Client: How does this nanobody sit on its target, an AAA family ATPase from Exiguobacterium?

Target: MIIQKVAAGETVTFSLRNGVLRFEDQVEIDLAARQGDVDRTIDVCLDNSLETMREGLGAWYVATIIVPARQQEYVETDEGGEVVDLPLDMKKVVLNLWPLPQVYLERKQAAQEVEQPETQNEVVEVAE

Starting nanobody: DVQLVESGGGLVQPGGSLRLSCAASGFTISSYSMGWFRQAPGKEREFIGGIQAIFDTIYYAVSVKGRFTISRDNSKNTLYLQMNSLRPEDTAVYYCAAVGGFFGLIEEVMDYWGQGTLVTVSS

In silico complex, binder last:
């Protein structure tokens, strides 16, 4: 997978497992299931309040995924030839990452502090 | 001084074609995401398609995909909407809009709007 940052700044946390992209446990995209007969662009955007992510157009770009068109080849077998679909080549998938807005980052940080307040690095500043 | 001016609207029969233009002044269209919206009488304004500034990705609403084509001519600073296979339900005022930065092609975040051009599809 080719990963590109559109501009400087903090970007979405994501994972890729078994061809499934997950964005901060909010959006999940099965890349092979999205492959069609033409190249496809999938956008992940924030909602109008800049609070949650969803697939499709929205108020602020989070990620853009370019899934290449399905490829086929002719394969000779013991029973003669056939046309088969090739599996998605993950090396050709492009993931473009957009910088997140500050208000989103601040909300994310506040949510993490509520869940794990005693393990935050704020104690490091006081220890000096 | 920013302006968007739509033109090319008119009366056309079902199955006909029209080409809308959106001439921009006061900014360079290649630096902005630009879109087409329409508003039918008594309905909310809807997104019909657009071009994203950074990657030039072109989007279409499902209702117009395969019938409408969006293009731009950077030398004329103009966005186009080619409308083919027009239907009576395509009757609306068509608006051009633009947004800068990392904002998406949605009505609520558009920086600039044209005045609109009327398209009527009727026999």
């Amino acid at each position: 997978m080719i990963i590109q940052k559109v501009a400087a700044g903090e970007t979405v946390t994501f994972s890729l497992r078994n061809g499934v992209l997950r964005f901060e446990d909010q959006v999940e995209i099965d890349l092979a299931a999205r492959q069609g007969d033409v190249d496809r662009t999938i956008d992940v955007c924030l909602d109008n309040s800049l609070e949650t992510m969803r697939e499709g157009l929205g108020a602020w770009y989070v990620a853009t995924i370019i899934v290449p068109a399905r490829q086929q080849e002719y394969v000779e077998t013991d029973e003669g030839g056939e046309v088969v679909d090739l599996p998605l080549d993950m090396k050709k998938v492009v993931l473009n990452l957009w910088p997140l807005p500050q208000v989103y980052l601040e909300r994310k940080q506040a949510a993490q502090e509520v869940e794990q307040p005693e393990t935050q690095n704020e104690v490091v500043e006081v220890a000096e | 001084d920013v302006q968007l001016v739509e033109s090319g609207g008119g009366l056309v029969q079902p199955g006909g074609s029209l080409r809308l233009s959106c001439a921009a002044s006061g900014f360079t269209i290649s630096s902005y995401s630009m879109g087409w919206f329409r508003q039918a009488p008594g309905k909310e304004r809807e997104f019909i398609g657009g071009i994203q500034a950074i990657f030039d990705t072109i989007y279409y609403a499902v209702s117009v995909k395969g019938r409408f084509t969006i293009s731009r001519d950077n030398s004329k600073n103009t966005l186009y909407l080619q409308m083919n296979s027009l239907r009576p339900e395509d009757t609306a005022v068509y608006y051009c809009a633009a947004v800068g930065g990392f904002f998406g092609l949605i009505e609520e975040v558009m920086d600039y709007w044209g005045q609109g051009t009327l398209v009527t599809v009727s026999s």

Consultant: It leans on CDR2 and CDR3. Numbering each chain sequentially, Q52, I54 and F55 of CDR2 gather around target W98, while binder Y59 hydrogen-bonds to target D43. CDR3 runs along target L57 to Y61, and framework F47 also meets target L57. These structures and all the outcomes are computed rather than measured, so real binding may differ.

Client: What is your verdict on Y59->R in the binder: a help, a hindrance, or neither?

Consultant: A predicted hindrance. The tyrosine bonds to target D43 and rests against L57, whereas the arginine variant has no reliable placement. Arginine could pair with aspartate, but apparently that cannot replace the ring's fit.

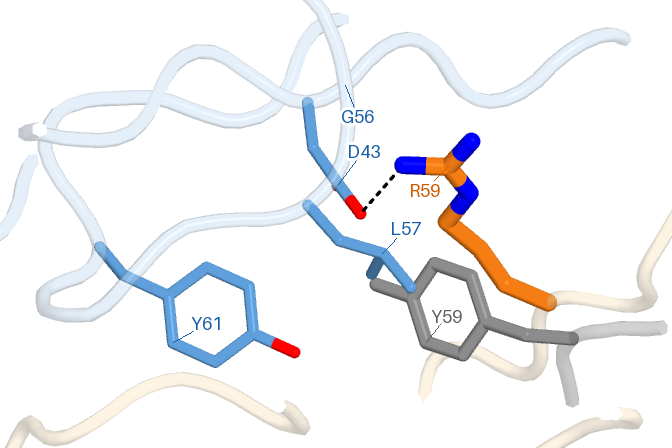
Y59->R near target D43, L57 and Y61, with the old side chain gray, the new one orange and target residues blue. Dashes in these pictures mark polar contacts in a single prediction; the text counts only contacts that most of the models share.

Client: Tighter or looser binding after Q52->R with I106->D?

Consultant: Looser, by prediction. Binder Q52 lies against target Y61 and W98, and I106 against target L57, G58 and A59. No convincing complex emerges afterward. Charges probably suit these largely nonpolar surfaces poorly, though neither edit can be blamed alone.

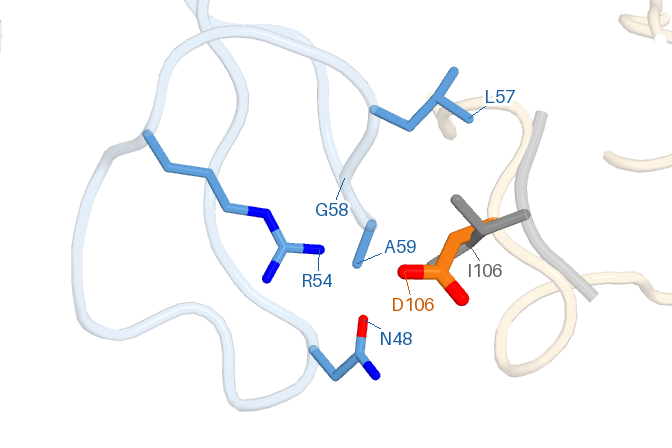
I106->D beside target L57, G58 and A59.

Client: Choose one label for I106->N: beneficial, detrimental, or neutral.

Consultant: Detrimental, as modelled. Isoleucine's contact with target L57 to A59 gives way to an uncertain pose. Asparagine is similar in size and uncharged, which suggests that hydrophobic character matters here.

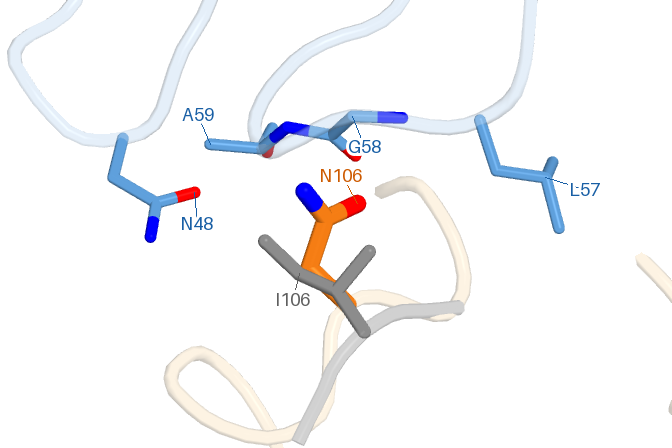
I106->N, overlaid on the earlier pose, near target L57, G58 and A59.

Client: Does F55->W help or hinder?

Consultant: It is expected to hinder. Phenylalanine nestles among target V6, N96 and W98, and with tryptophan the docking becomes doubtful. The larger ring may not match that space.

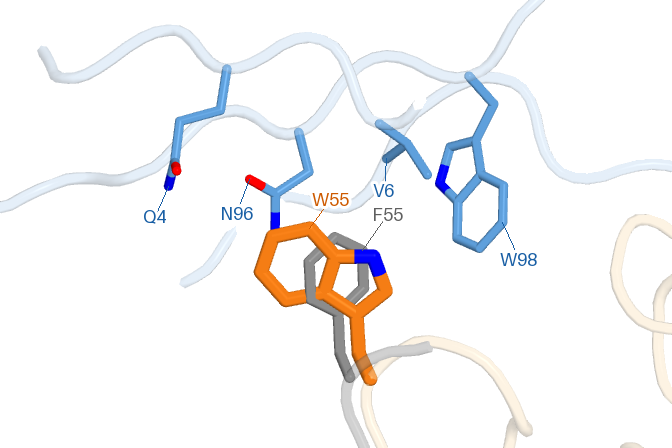
F55->W among target V6, N96 and W98.

Client: Tighter or looser after E108->N?

Consultant: Predicted looser. This CDR3 glutamate only grazes target N48, yet the variant cannot be placed reliably. So faint a contact doesn't explain the result. The starting design remains the current lead.

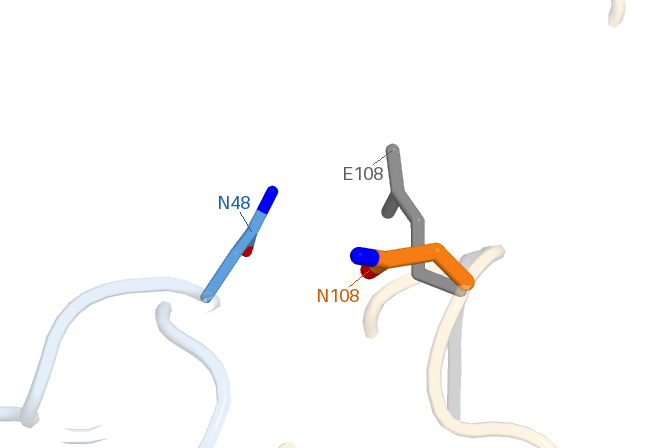
E108->N next to target N48.

Client: Which label fits I54->V together with D56->G?

Consultant: Beneficial, in the prediction, and both edits carry forward. In CDR2, valine keeps isoleucine's contacts with target V6 and W98, while position 56 makes no lasting contact before or after. Glycine might ease the loop's turn, but the contacts offer no explanation and this step doesn't separate the edits.

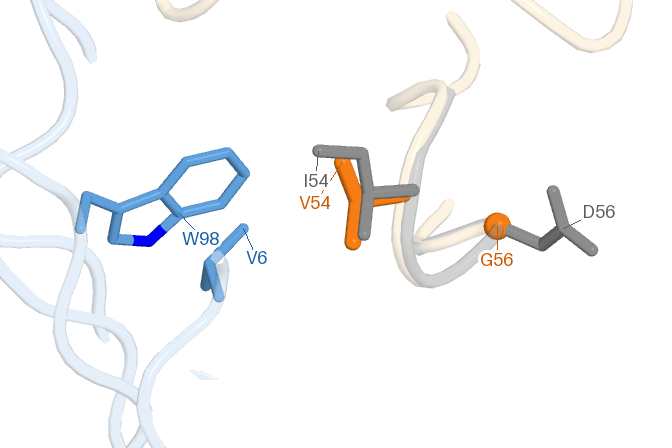
I54->V and D56->G with target V6 and W98.

Client: On that new lead, is F102->M a help, a hindrance, or neither?

Consultant: A large predicted hindrance. This CDR3 residue sits among target A7, W60, W98 and P99, its backbone bonded to that of target Y61. Methionine leaves the pose unresolved, perhaps because a flexible chain cannot fill the site as a flat ring does.

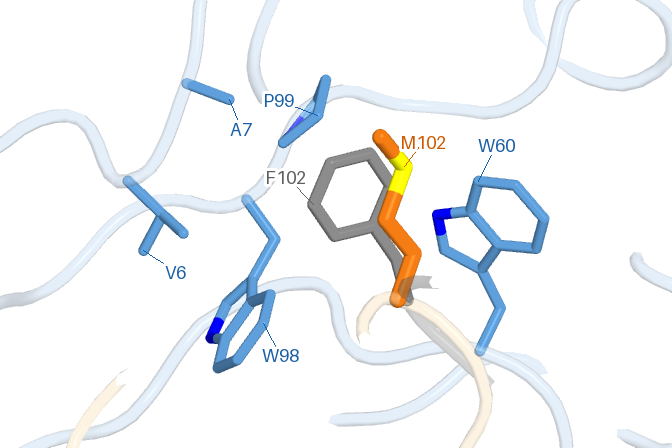
F102->M amid target A7, W60, W98 and P99.

Client: Is binding tighter or looser with F103->Y?

Consultant: Much looser, as computed. The CDR3 phenylalanine leans on target W60, and the tyrosine version finds no dependable fit. Only a hydroxyl is added, so its bulk or polarity seems unwelcome.

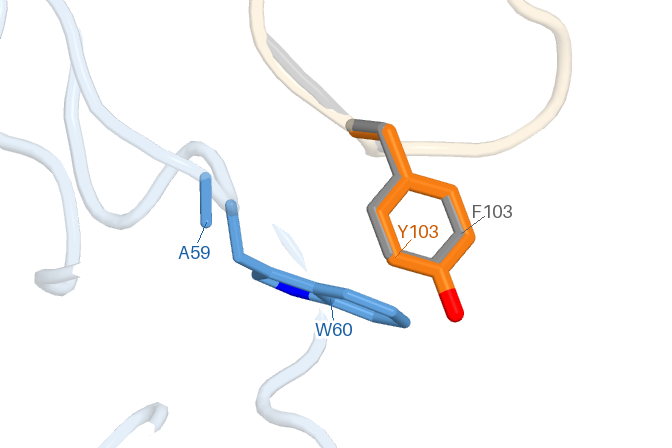
F103->Y beside target A59 and W60.

Client: How would you label I106->G?

Consultant: Strongly detrimental, by prediction. The side chain covering target L57 to A59 disappears, and the placement becomes uncertain. As with the polar replacements, lost hydrophobic contact is a likely cause.

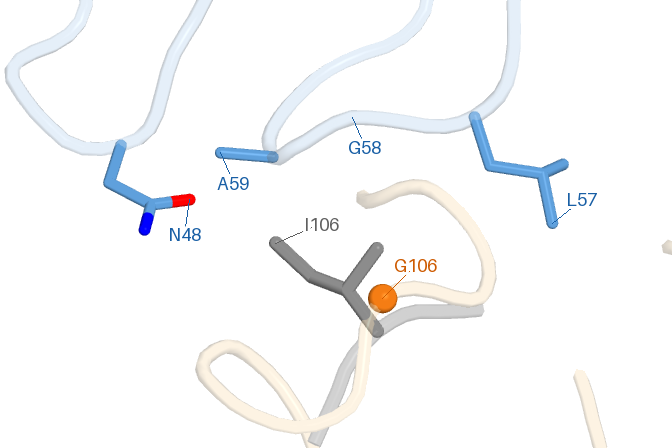
I106->G near target L57, G58 and A59.

Client: Your verdict on F55->H plus E108->S?

Consultant: A major hindrance, as modelled. Binder F55 meets target V6, N96 and W98, and E108 skims target N48; after the edits, no trustworthy arrangement remains. Histidine may be too small and polar for that patch, but the serine could contribute too.

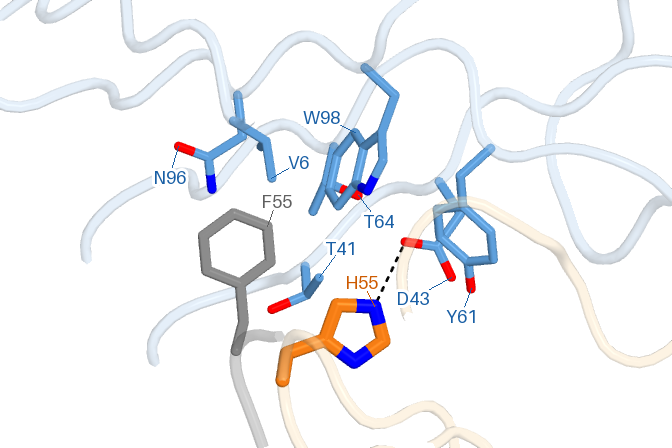
F55->H with target V6, T64, N96 and W98.

Client: Tighter or looser after F102->Y?

Consultant: Predicted to be far looser. Tyrosine keeps the ring that fits among target A7, W60, W98 and P99, yet the docking turns unreliable. Taken with methionine, this suggests the site wants both phenylalanine's shape and its nonpolar tip.

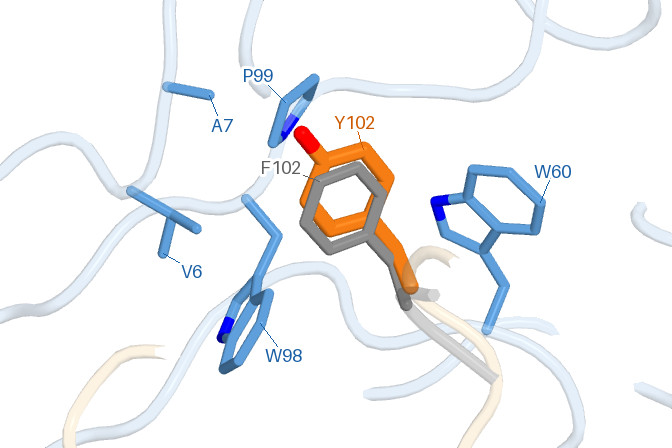
F102->Y amid target A7, W60, W98 and P99.

Client: Is L105->Y beneficial, detrimental, or neutral?

Consultant: Expected to be very detrimental. The CDR3 leucine only brushes target L57, G58 and Y61, and the tyrosine variant has no settled position. Those light contacts don't account for so large a loss.

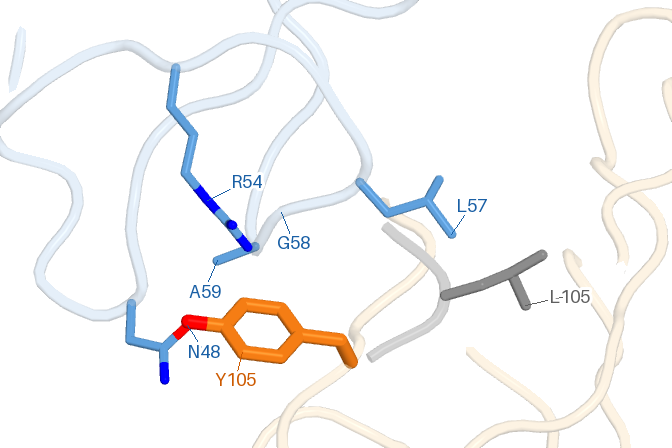
L105->Y, overlaid on the earlier pose, near target L57, G58 and A59.

Client: Would Q52->V help or hinder?

Consultant: It is predicted to hinder greatly. Glutamine reaches from CDR2 to target Y61 and W98, while valine yields no credible complex. A short, branched side chain probably lacks the reach, and it has no polar end.

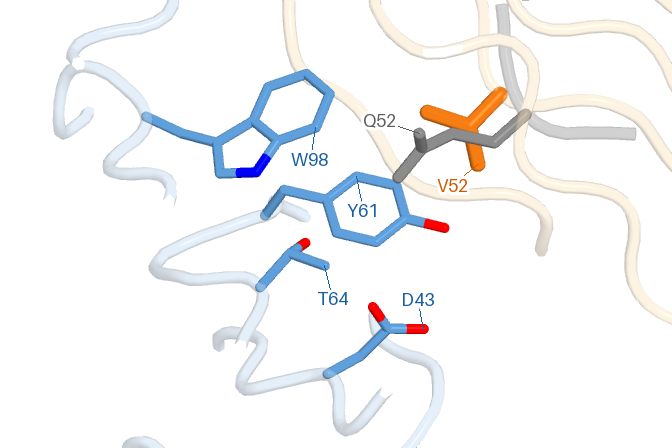
Q52->V facing target Y61 and W98.

Client: Does G104->P tighten or loosen binding?

Consultant: It loosens predicted binding sharply. In the current lead, this CDR3 glycine hydrogen-bonds backbone to backbone with target G58 and A59. With proline the pose is in doubt, plausibly because its ring crowds that close approach and removes the backbone NH.

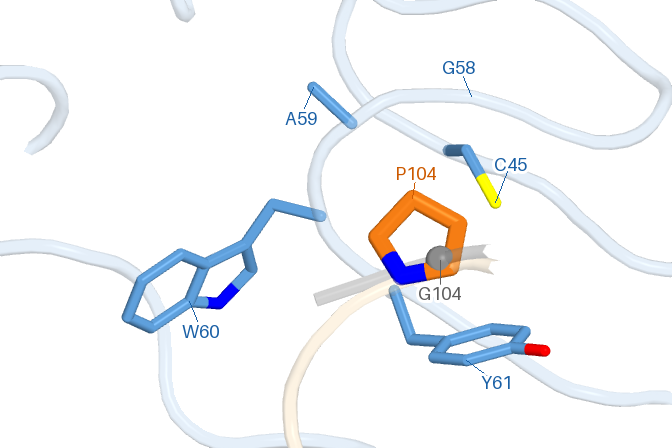
G104->P, overlaid on the earlier pose, along target G58 to Y61.

Client: What label goes on Y59->W with F103->Y?

Consultant: Highly detrimental, as computed. Binder Y59 engages target D43 and L57, and F103 meets target W60, but the variant cannot be positioned with confidence. Tryptophan lacks tyrosine's hydroxyl for bonding to D43. However, F103->Y does badly alone, so tryptophan's share is unclear.

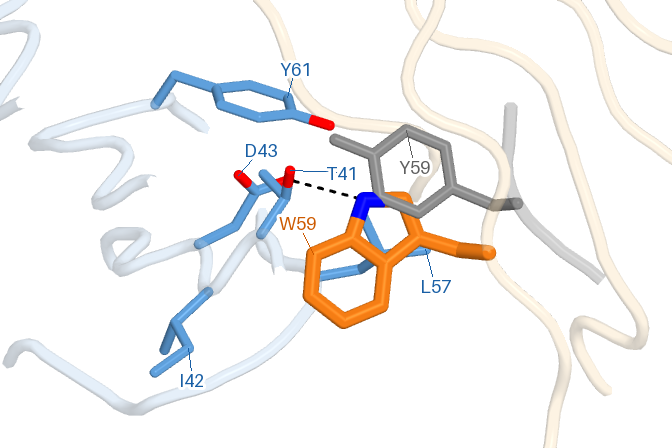
Y59->W near target D43, L57 and Y61.

Client: Is G101->R a help, a hindrance, or neither?

Consultant: A large predicted help, and it joins I54->V and D56->G in the current lead. The CDR3 glycine has no persistent contact, whereas arginine lightly touches target A7, Y61 and W98. It may extend the patch around binder F102 or steady the loop, though such glancing contacts don't fully explain the gain.

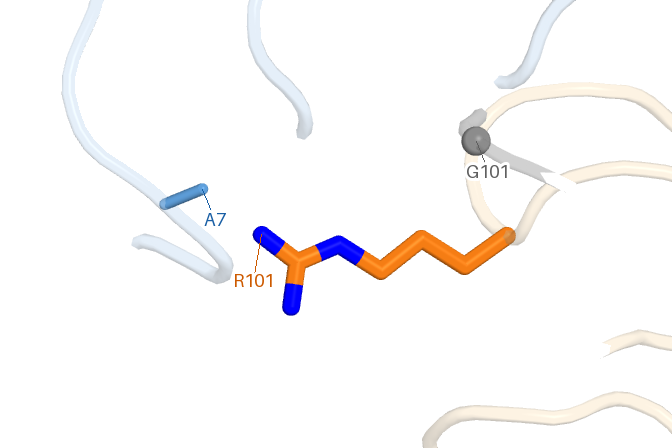
G101->R beside target A7.

Client: Tighter or looser after adding S33->N?

Consultant: Tighter, by prediction, so this edit is kept too. The CDR1 serine makes no sustained contact, while asparagine just reaches target Y61. Binder Q52 also gains a hydrogen bond to that tyrosine, so the benefit may come from positioning a neighbour.

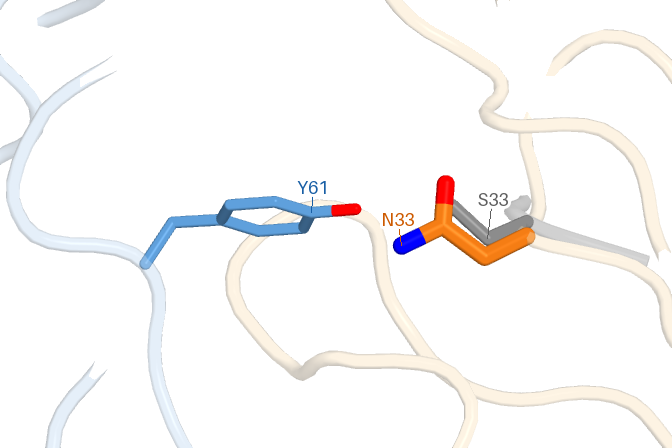
S33->N next to target Y61.

Client: Choose a label for G104->K.

Consultant: Severely detrimental, as modelled. Glycine's backbone bonds to target G58 and A59 give way to an undetermined pose. Lysine retains the NH that proline lacks, so the shared problem is probably limited room, or a backbone shape that suits only glycine.

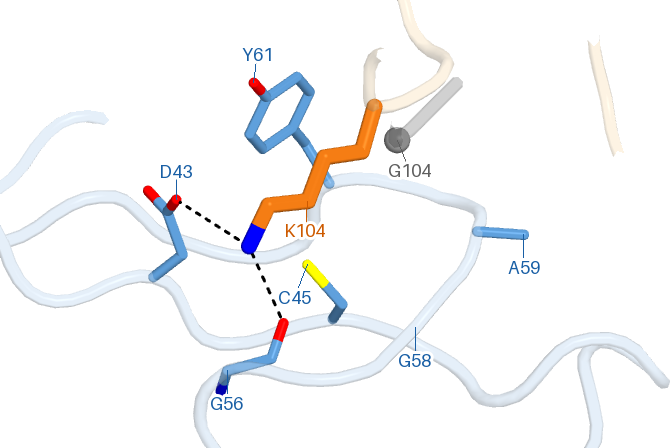
G104->K near target G58, A59 and Y61.

Client: Which design ranks highest overall?

Consultant: The one carrying S33->N, I54->V, D56->G and G101->R. It is predicted to do far better than the start, with a confidently modelled interface.

Its sequence is: DVQLVESGGGLVQPGGSLRLSCAASGFTISSYNMGWFRQAPGKEREFIGGIQAVFGTIYYAVSVKGRFTISRDNSKNTLYLQMNSLRPEDTAVYYCAAVGRFFGLIEEVMDYWGQGTLVTVSS

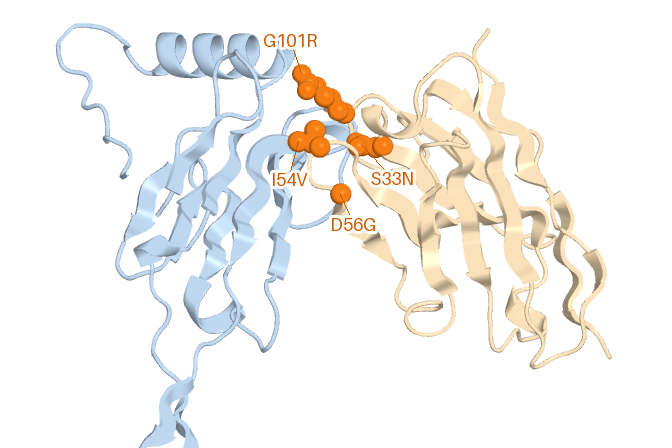
The whole final complex, with the target pale blue, the binder pale orange and side chains that differ from the start as orange spheres.

Client: What does this target want from a binder?

Consultant: The predictions favor a closely fitted, hydrophobic CDR3 paired with the target's backbone. That means phenylalanine at binder 102 and 103 against target W60, glycine at 104 beside target G58 and A59, and nonpolar I106 and V109 around target A59.

In CDR2, they favor glutamine at 52 for bonding to target Y61, valine at 54 and phenylalanine at 55 against target W98, and tyrosine at 59, which in the best design bonds to target D43 and Y61. Binder F47 and T57 add contact with target L57 and T41, respectively.

The predicted gains lie mostly at the margins, with binder R101, N33 and the V54 and G56 pair. Light contact doesn't make a position free to change, though: binder L105 and E108 are better retained. Above all, the predictions argue against making binder 106 polar or tiny, giving 104 a side chain, or exchanging the interface's aromatic residues, even for close relatives.